Editing a nanobody against an SseB N-terminal domain

The surface this nanobody covers has an acidic helix carrying a phenylalanine, a loop leading into that helix, and a strand whose backbone is open to hydrogen bonding. It belongs to the SseB protein N-terminal domain-containing protein of an Actinomycetes bacterium.

Target sequence: MRGYVGVSVDELEALFVSTSISIPTLFAATSEFIATHSELGEEEHEFILSMLAAEESLELREAGQGYVLAVELPNSQIKEVGADSVSIDAPISLEWIACIFLVSPDGEELTWFAIDEVPSMLPSWRK

Starting binder: EVQLVESGGGVVQPGGSLRLSCAASGFTNDAGPLYWYRQAAGIERELIAAINSESKKLYVDSVKGRFTISRDNSENTMYLQMNSLRAEDTGLYYCARYDEYDPDPPNPRTKIWGQGTLVTVSS

Predicted structure:
């Protein structure tokens, strides 16, 4: 199952330093979410969930851009906890990160990065 | 019948610009996100940009700042403004969206593709 979560630049940096991060709740295509959006496909569900995580990421910071992790979660370790969210008790491994989205300050644009591109970008993102 | 028709491709010098259009017809309602893909020779189609009905946008890094996606919901048309074109932007450009009347099981849907428009960036 793919989960989406907004993070701060500090949390993103910590993920690369420590190779794991504790995030209790992620946006995901739960049974209820799929039922509510039954006319839409998986790619459209992922777009919606990414934008919810993007809005969350902008609430975590005082100004500037946001950051979203796209995470491939092991199904055996997750529980549905809301209409569009899941919980996981274990730390999220860096190995589970599928990609990272940079969120424009106005929340209108996402920019996709492969995980291996992020370390070279972090210094410019921190400014 | 549902259709997507791309236009605006052509031959351009490096650093040049092109504006692609995608006209959608035959859909029963205003659908969800619209997508631009490209396919270079010998490579799988890759997503390059997407836009939803609220004009929220997604880009891949290689086109960010050079390409601008937009849509006109009243004309059911999507655009891709491509600036600062490079040789690596050469390829077939497709627009896509999901079929509203997919008869498959509840979650899988068939993506509807246009025929593509060719963009060639060469000196």
């Amino acid at each position: 199952m793919r989960g989406y979560v907004g993070v701060s630049v500090d949390e993103l940096e910590a993920l690369f330093v420590s190779t794991s991060i504790s995030i209790p709740t992620l946006f995901a295509a739960t049974s209820e979410f799929i039922a509510t959006h039954s006319e839409l496909g998986e790619e459209e569900h992922e777009f919606i969930l990414s934008m919810l995580a993007a809005e969350e990421s902008l609430e975590l910071r005082e100004a500037g851009q946001g950051y979203v992790l796209a995470v491939e979660l092991p199904n055996s370790q997750i529980k549905e906890v809301g209409a569009d969210s899941v919980s996981i008790d274990a730390p999220i491994s860096l190995e589970w990160i599928a990609c990272i989205f940079l969120v424009s300050p106005d929340g209108e644009e996402l920019t996709w990065f492969a995980i291996d591109e992020v370390p070279s970008m972090l210094p410019s993102w921190r400014k | 019948e549902v259709q997507l028709v791309e236009s605006g491709g052509g031959v351009v010098q490096p650093g040049g610009s092109l504006r692609l259009s995608c006209a959608a017809s035959g859909f029963t309602n205003d659908a969800g996100p619209l997508y631009w893909y490209r396919q270079a020779a010998g490579i799988e189609r890759e997503l390059i940009a997407a836009i939803n009905s609220e004009s929220k946008k997604l880009y891949v890094d290689s086109v960010k700042g050079r390409f601008t996606i937009s849509r006109d919901n009243s004309e059911n048309t999507m655009y891709l403004q491509m600036n600062s074109l490079r040789a690596e932007d050469t390829g077939l450009y497709y627009c896509a969206r999901y079929d509203e009347y997919d008869p498959d099981p509840p979650n899988p849907r068939t993506k509807i593709w246009g025929q593509g428009t060719l963009v060639t960036v060469s000196s």

At the outset, the binder's CDR2 and the framework after it run along target residues E108 to F113, while all three CDRs meet the helix around target E43, E44 and F47. Numbering is sequential along each chain and follows no antibody scheme. All structures and binding outcomes here are computed, and would need experiments to confirm them. Each mutant is built on the best design so far, the incumbent, and compared with it.

The first mutant combines Y59L and R109F. Binder Y59 lies against target E109 and makes backbone hydrogen bonds with L110 and W112, while R109 grazes target L40 and G41. With these edits, predicted affinity falls far below the incumbent's. No reliable pose emerges, so contacts cannot say which edit is responsible.

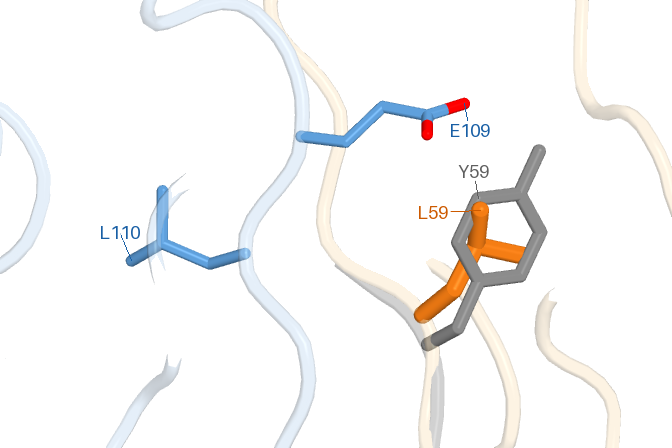
Y59L beside target E109 and L110, with the old side chain gray, the new one orange and target residues blue. The close-ups each come from a single predicted structure, whose polar contacts are dashed; the text counts only contacts that most of the models share.

Next come L58D and R109T. Binder L58 rests against target F47 and F101, and R109 skims the target loop. Set against the incumbent, this mutant's computed binding is far inferior. Its placement is uncertain, but burying a carboxylate beside two aromatic rings is a plausible cost.

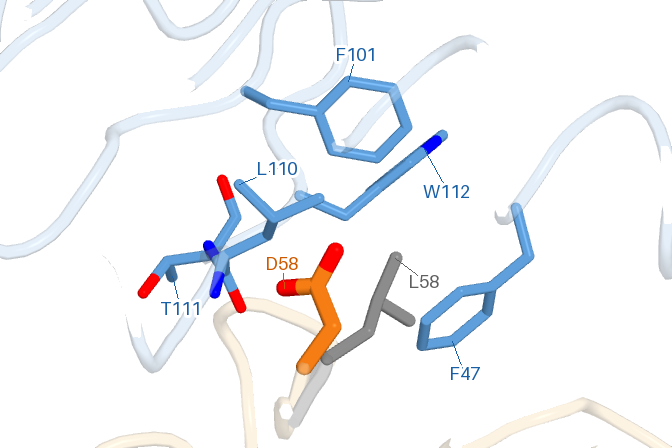
L58D, overlaid on the incumbent's pose, among target F47, F101, L110 and W112.

N52V, L58F and R109N change two binder residues that touch target F47, along with the arginine at the rim. Judged against the incumbent, the modelled hold is much looser. There is no dependable structure to inspect. Phenylalanine keeps position 58 hydrophobic, so shape may matter there, though either companion edit could be at fault.

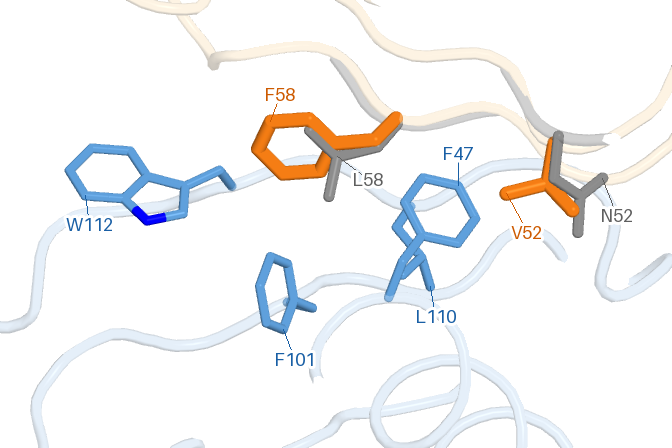
L58F and N52V, overlaid on the incumbent's pose, near target F47, F101, L110 and W112.

P33L, E54D and K56S arrive together. Binder P33 touches target E44 and F47, E54 has no steady partner, and K56 lies against target M51 and forms a salt bridge with E108. The prediction is that these edits make the binder less potent at binding than the incumbent. The pose is unresolved, but serine cannot keep the salt bridge, which may contribute.

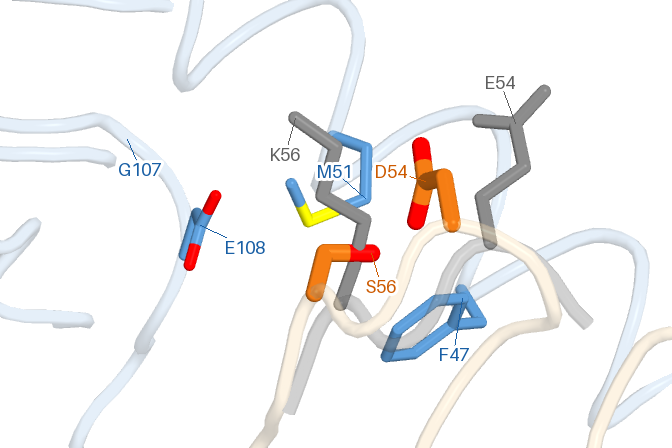
K56S and E54D with target F47, M51, G107 and E108.

A50M and L58W enlarge two binder side chains that both contact target F47. So edited, the binder is expected to bind far less readily than the incumbent. It finds no convincing position, perhaps because the added bulk crowds the same aromatic patch from two places.

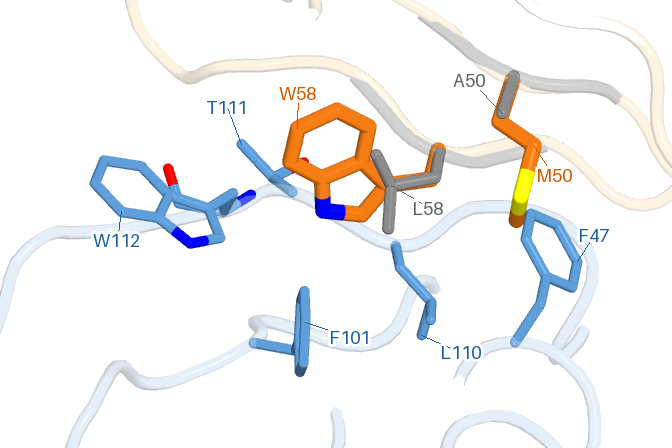
L58W and A50M, overlaid on the incumbent's pose, by target F47, F101, L110 and W112.

P33Y, L58V and R109M replace the proline on the target helix, the leucine on the aromatic patch and the arginine by the loop. If they are engineered in, the target is predicted to find this binder a far looser partner than the incumbent. New contacts cannot be assigned. Tyrosine may be too large or valine too short, but their effects are inseparable here.

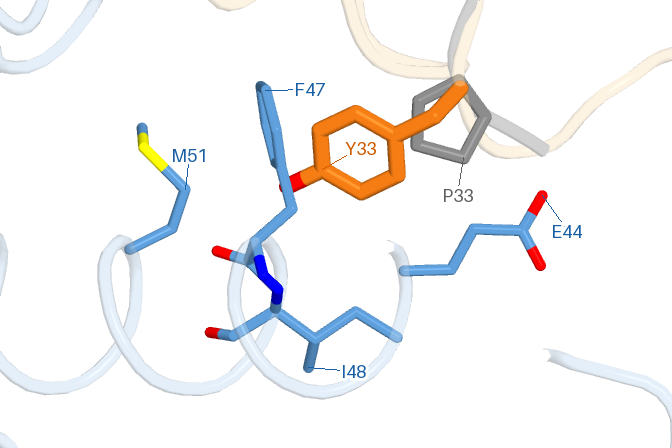
P33Y, overlaid on the incumbent's pose, facing target E44, F47, I48 and M51.

S55G and Y59W alter a binder serine with no steady contact and the tyrosine paired with the target strand. Computed affinity drops sharply relative to the incumbent. No trustworthy pose results. Glycine might loosen CDR2, or the larger ring might disturb the strand pairing.

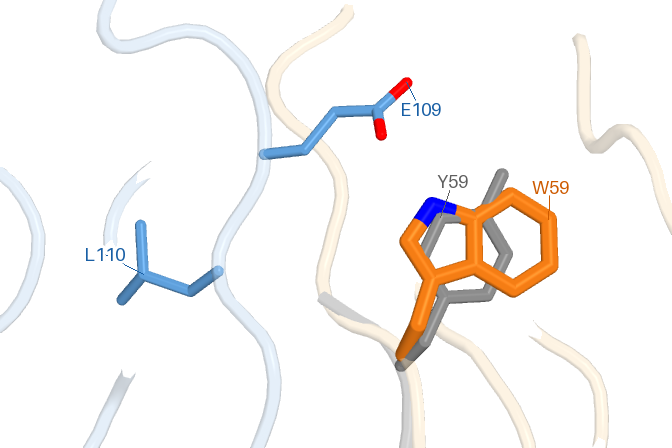
Y59W next to target E109 and L110.

A31N, G32H and P33V rewrite part of CDR1. Binder A31 has no steady contact, G32 brushes target E44, and P33 sits on target E44 and F47. Set against the incumbent, the mutant's predicted binding is far superior, and all three edits are carried forward.

N31 now reaches target L40, H32 lightly touches target E43 and E44, and V33 covers target E43, E44 and F47. Nearby, binder S53 gains a backbone hydrogen bond to E44, and binder K56 meets F47 as A50 loses it. Replacing proline frees a backbone NH and may help the loop settle against the helix, though no single edit can take the credit.

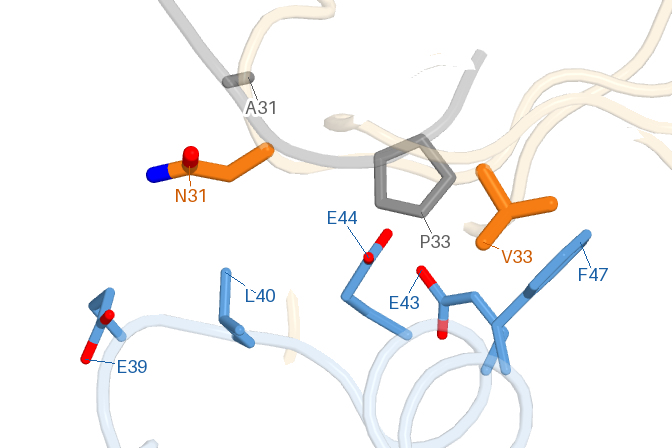
P33V and A31N with target E39, L40, E43, E44 and F47.

N52D and S53V change two binder residues that both hydrogen-bond to target E44 in the new incumbent. Judged against that design, the modelled hold is much looser. D52 keeps only target F47, and V53 has no steady contact. Binder H32 and V33 pick up bonds to E44, but these probably fail to offset the lost ones and a new negative charge near a glutamate.

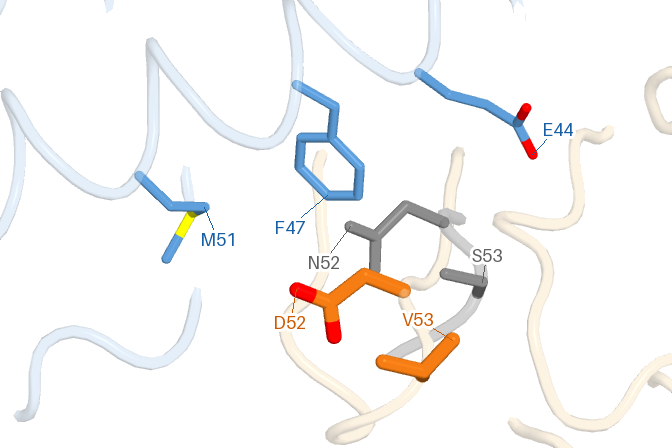
N52D and S53V near target E44, F47 and M51.

R109P and T110I fall in CDR3. Binder R109 by now forms a salt bridge with target E43, while T110 has no steady partner. The pair is predicted to make the binder more potent at binding than the incumbent, and both edits are kept.

P109 nestles against target L40, and I110 makes no lasting contact. Binder H32 takes over L40 from N31 and hydrogen-bonds to target E44, while binder N52 loses its bond there. A nonpolar contact and a stiffer loop may outweigh the lost salt bridge, although isoleucine could also help indirectly.

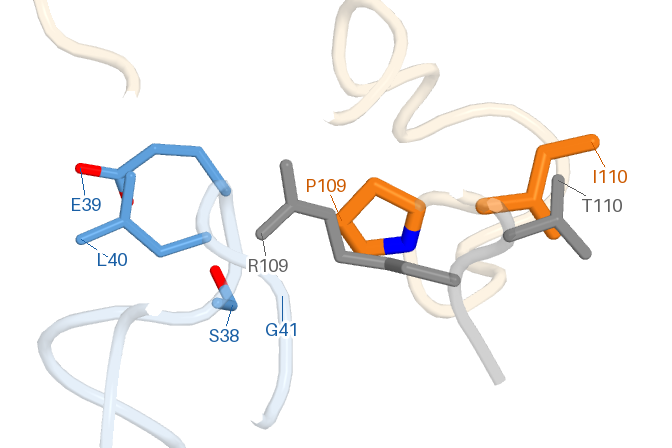
R109P and T110I by target S38, E39, L40 and G41, with the old binder overlaid on the new pose.

S55K and K111V add one lysine and remove another. Binder S55 grazes target E108, and K111 forms a salt bridge with target E43. The edited binder is expected to bind less readily than the incumbent. Neither new residue engages the target, and binder Y37 also loses its hydrogen bond to E43. Where a positive charge sits seems to matter more than simply having one.

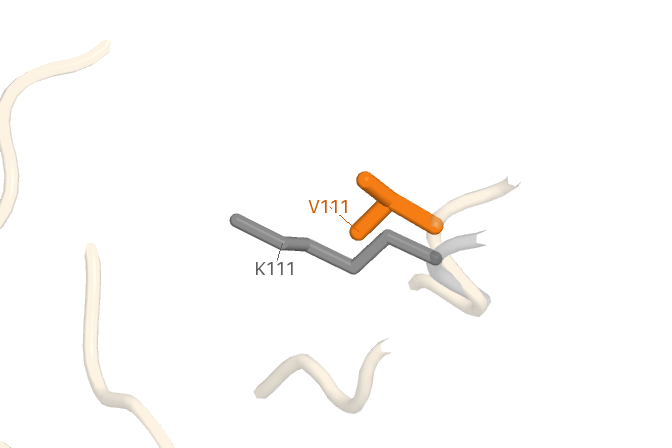
K111V, with the old binder overlaid on the new pose and no target residue close enough to draw.

V33Y, K57W and P109L span all three CDRs. Binder V33 contacts target E44 and F47, K57 pairs its backbone with target E108 and L110, and P109 touches target L40. With these built in, the target is predicted to find a far looser partner than the incumbent. The pose is unsettled, though tyrosine at 33 may crowd the helix.

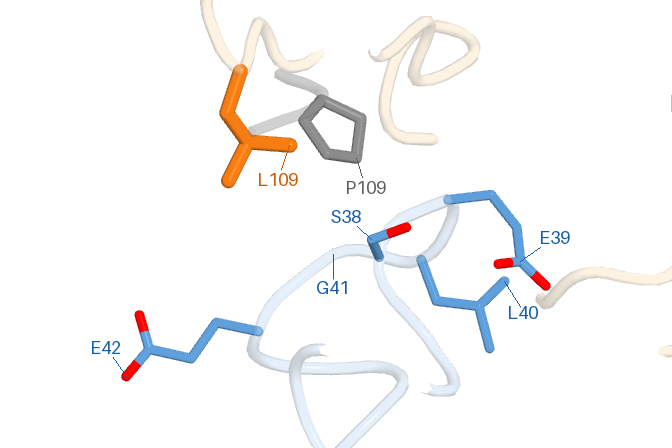
P109L, overlaid on the incumbent's pose, beside target S38 through E42.

N31D, Y101W and P109S all face the target loop, where binder N31 brushes E39 and L40, binder Y101 lies on S38 and E39, and binder P109 meets L40. Computed affinity decreases relative to the incumbent. The pose shifts, D31 takes L40 over from H32, and neither W101 nor S109 holds a contact. Losing CDR3's grip on this loop is a likely cost.

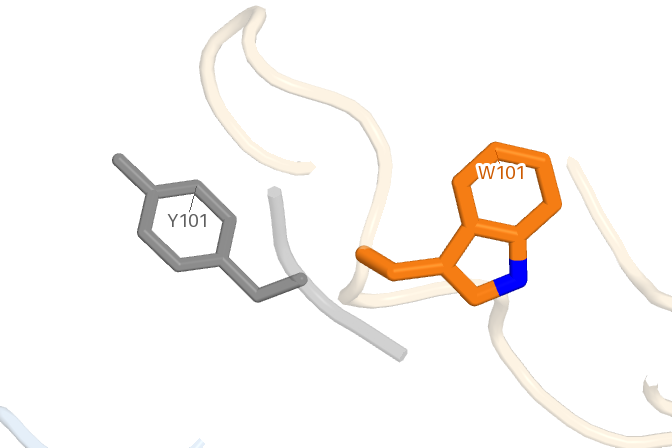
Y101W, with the old binder overlaid on the new pose and no target residue within drawing range.

K57I and Y101F edit the binder lysine paired with the target strand and the tyrosine on target S38 and E39. Set against the incumbent, modelled binding is inferior. I57 keeps the backbone bonds and adds contact with target E109, but F101 disengages and binder H32 loses target L40 and E44. That suggests a role for the tyrosine hydroxyl, although removing a lysine near glutamates could also hurt.

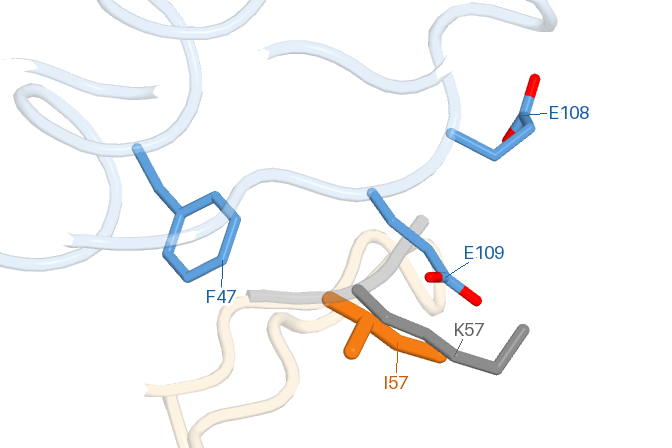
K57I with target F47, E108 and E109.

H32G, S55N and Y98D come as a set. Binder H32 holds target L40 and E44, and S55 skims target E108. Binder Y98 lies across target G41, E43 and E44, hydrogen-bonding to the E43 backbone. Judged against the incumbent, the predicted hold is looser. G32 scarcely reaches E44, N55 has no steady contact, and D98 sits close to the like-charged E43. Lost packing and repulsion probably both contribute.

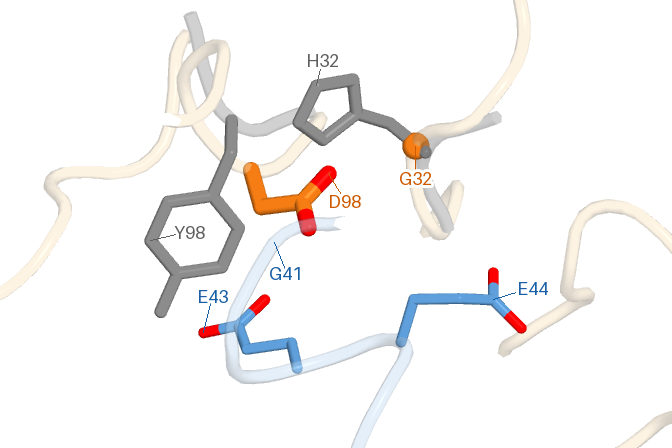
Y98D and H32G near target G41, E43 and E44, with the old binder overlaid on the new pose.

V33H and P109S replace the binder valine on target E44 and F47 and the proline on target L40. They are expected to leave the binder far less potent at binding than the incumbent. No clear pose is available, but both edits trade compact nonpolar residues for polar ones, which may suit those hydrophobic neighbors poorly.

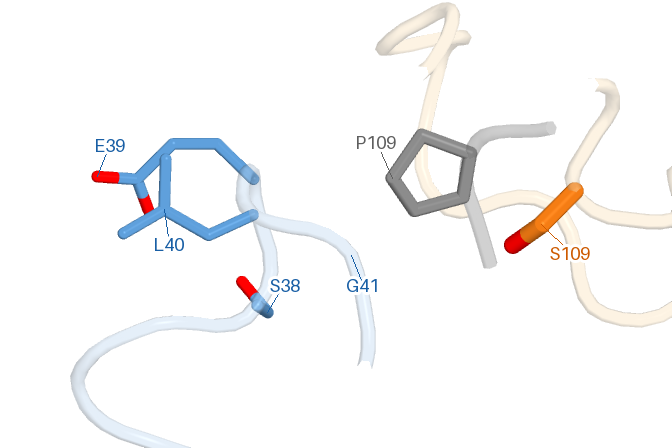
P109S, overlaid on the incumbent's pose, near target S38, E39, L40 and G41.

The best design overall carries A31N, G32H, P33V, R109P and T110I. It is predicted to bind far better than the start, and its interface is modelled with confidence.

Final binder: EVQLVESGGGVVQPGGSLRLSCAASGFTNDNHVLYWYRQAAGIERELIAAINSESKKLYVDSVKGRFTISRDNSENTMYLQMNSLRAEDTGLYYCARYDEYDPDPPNPPIKIWGQGTLVTVSS

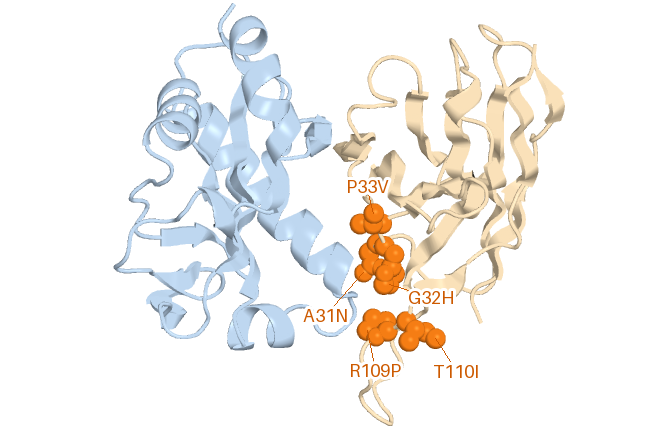
The whole final complex, with the target pale blue, the binder pale orange and side chains that differ from the start as orange spheres.

The predictions favor a binder that pairs its backbone at 57, 59 and 61 with the target strand and sets a leucine at 58 against target F47, F101 and L110. Every mutant replacing L58 or Y59 fares far worse in the models, though always alongside other edits. On the helix and loop, they favor histidine at 32, a compact valine at 33, tyrosines at 98 and 101, and proline at 109. Around these, binder lysines 56, 64 and 111 pair with target E108, E109 and E43, respectively.

They argue against bulky residues at binder positions 33, 50 and 58, acidic ones at 52, 58 and 98, and removing the lysines at 56 and 111. Because the edits come in groups, each preference is an inference. Together they point to snug nonpolar contacts at target F47 and L40, with hydrogen-bond donors and well-placed positive charges for the surrounding glutamates.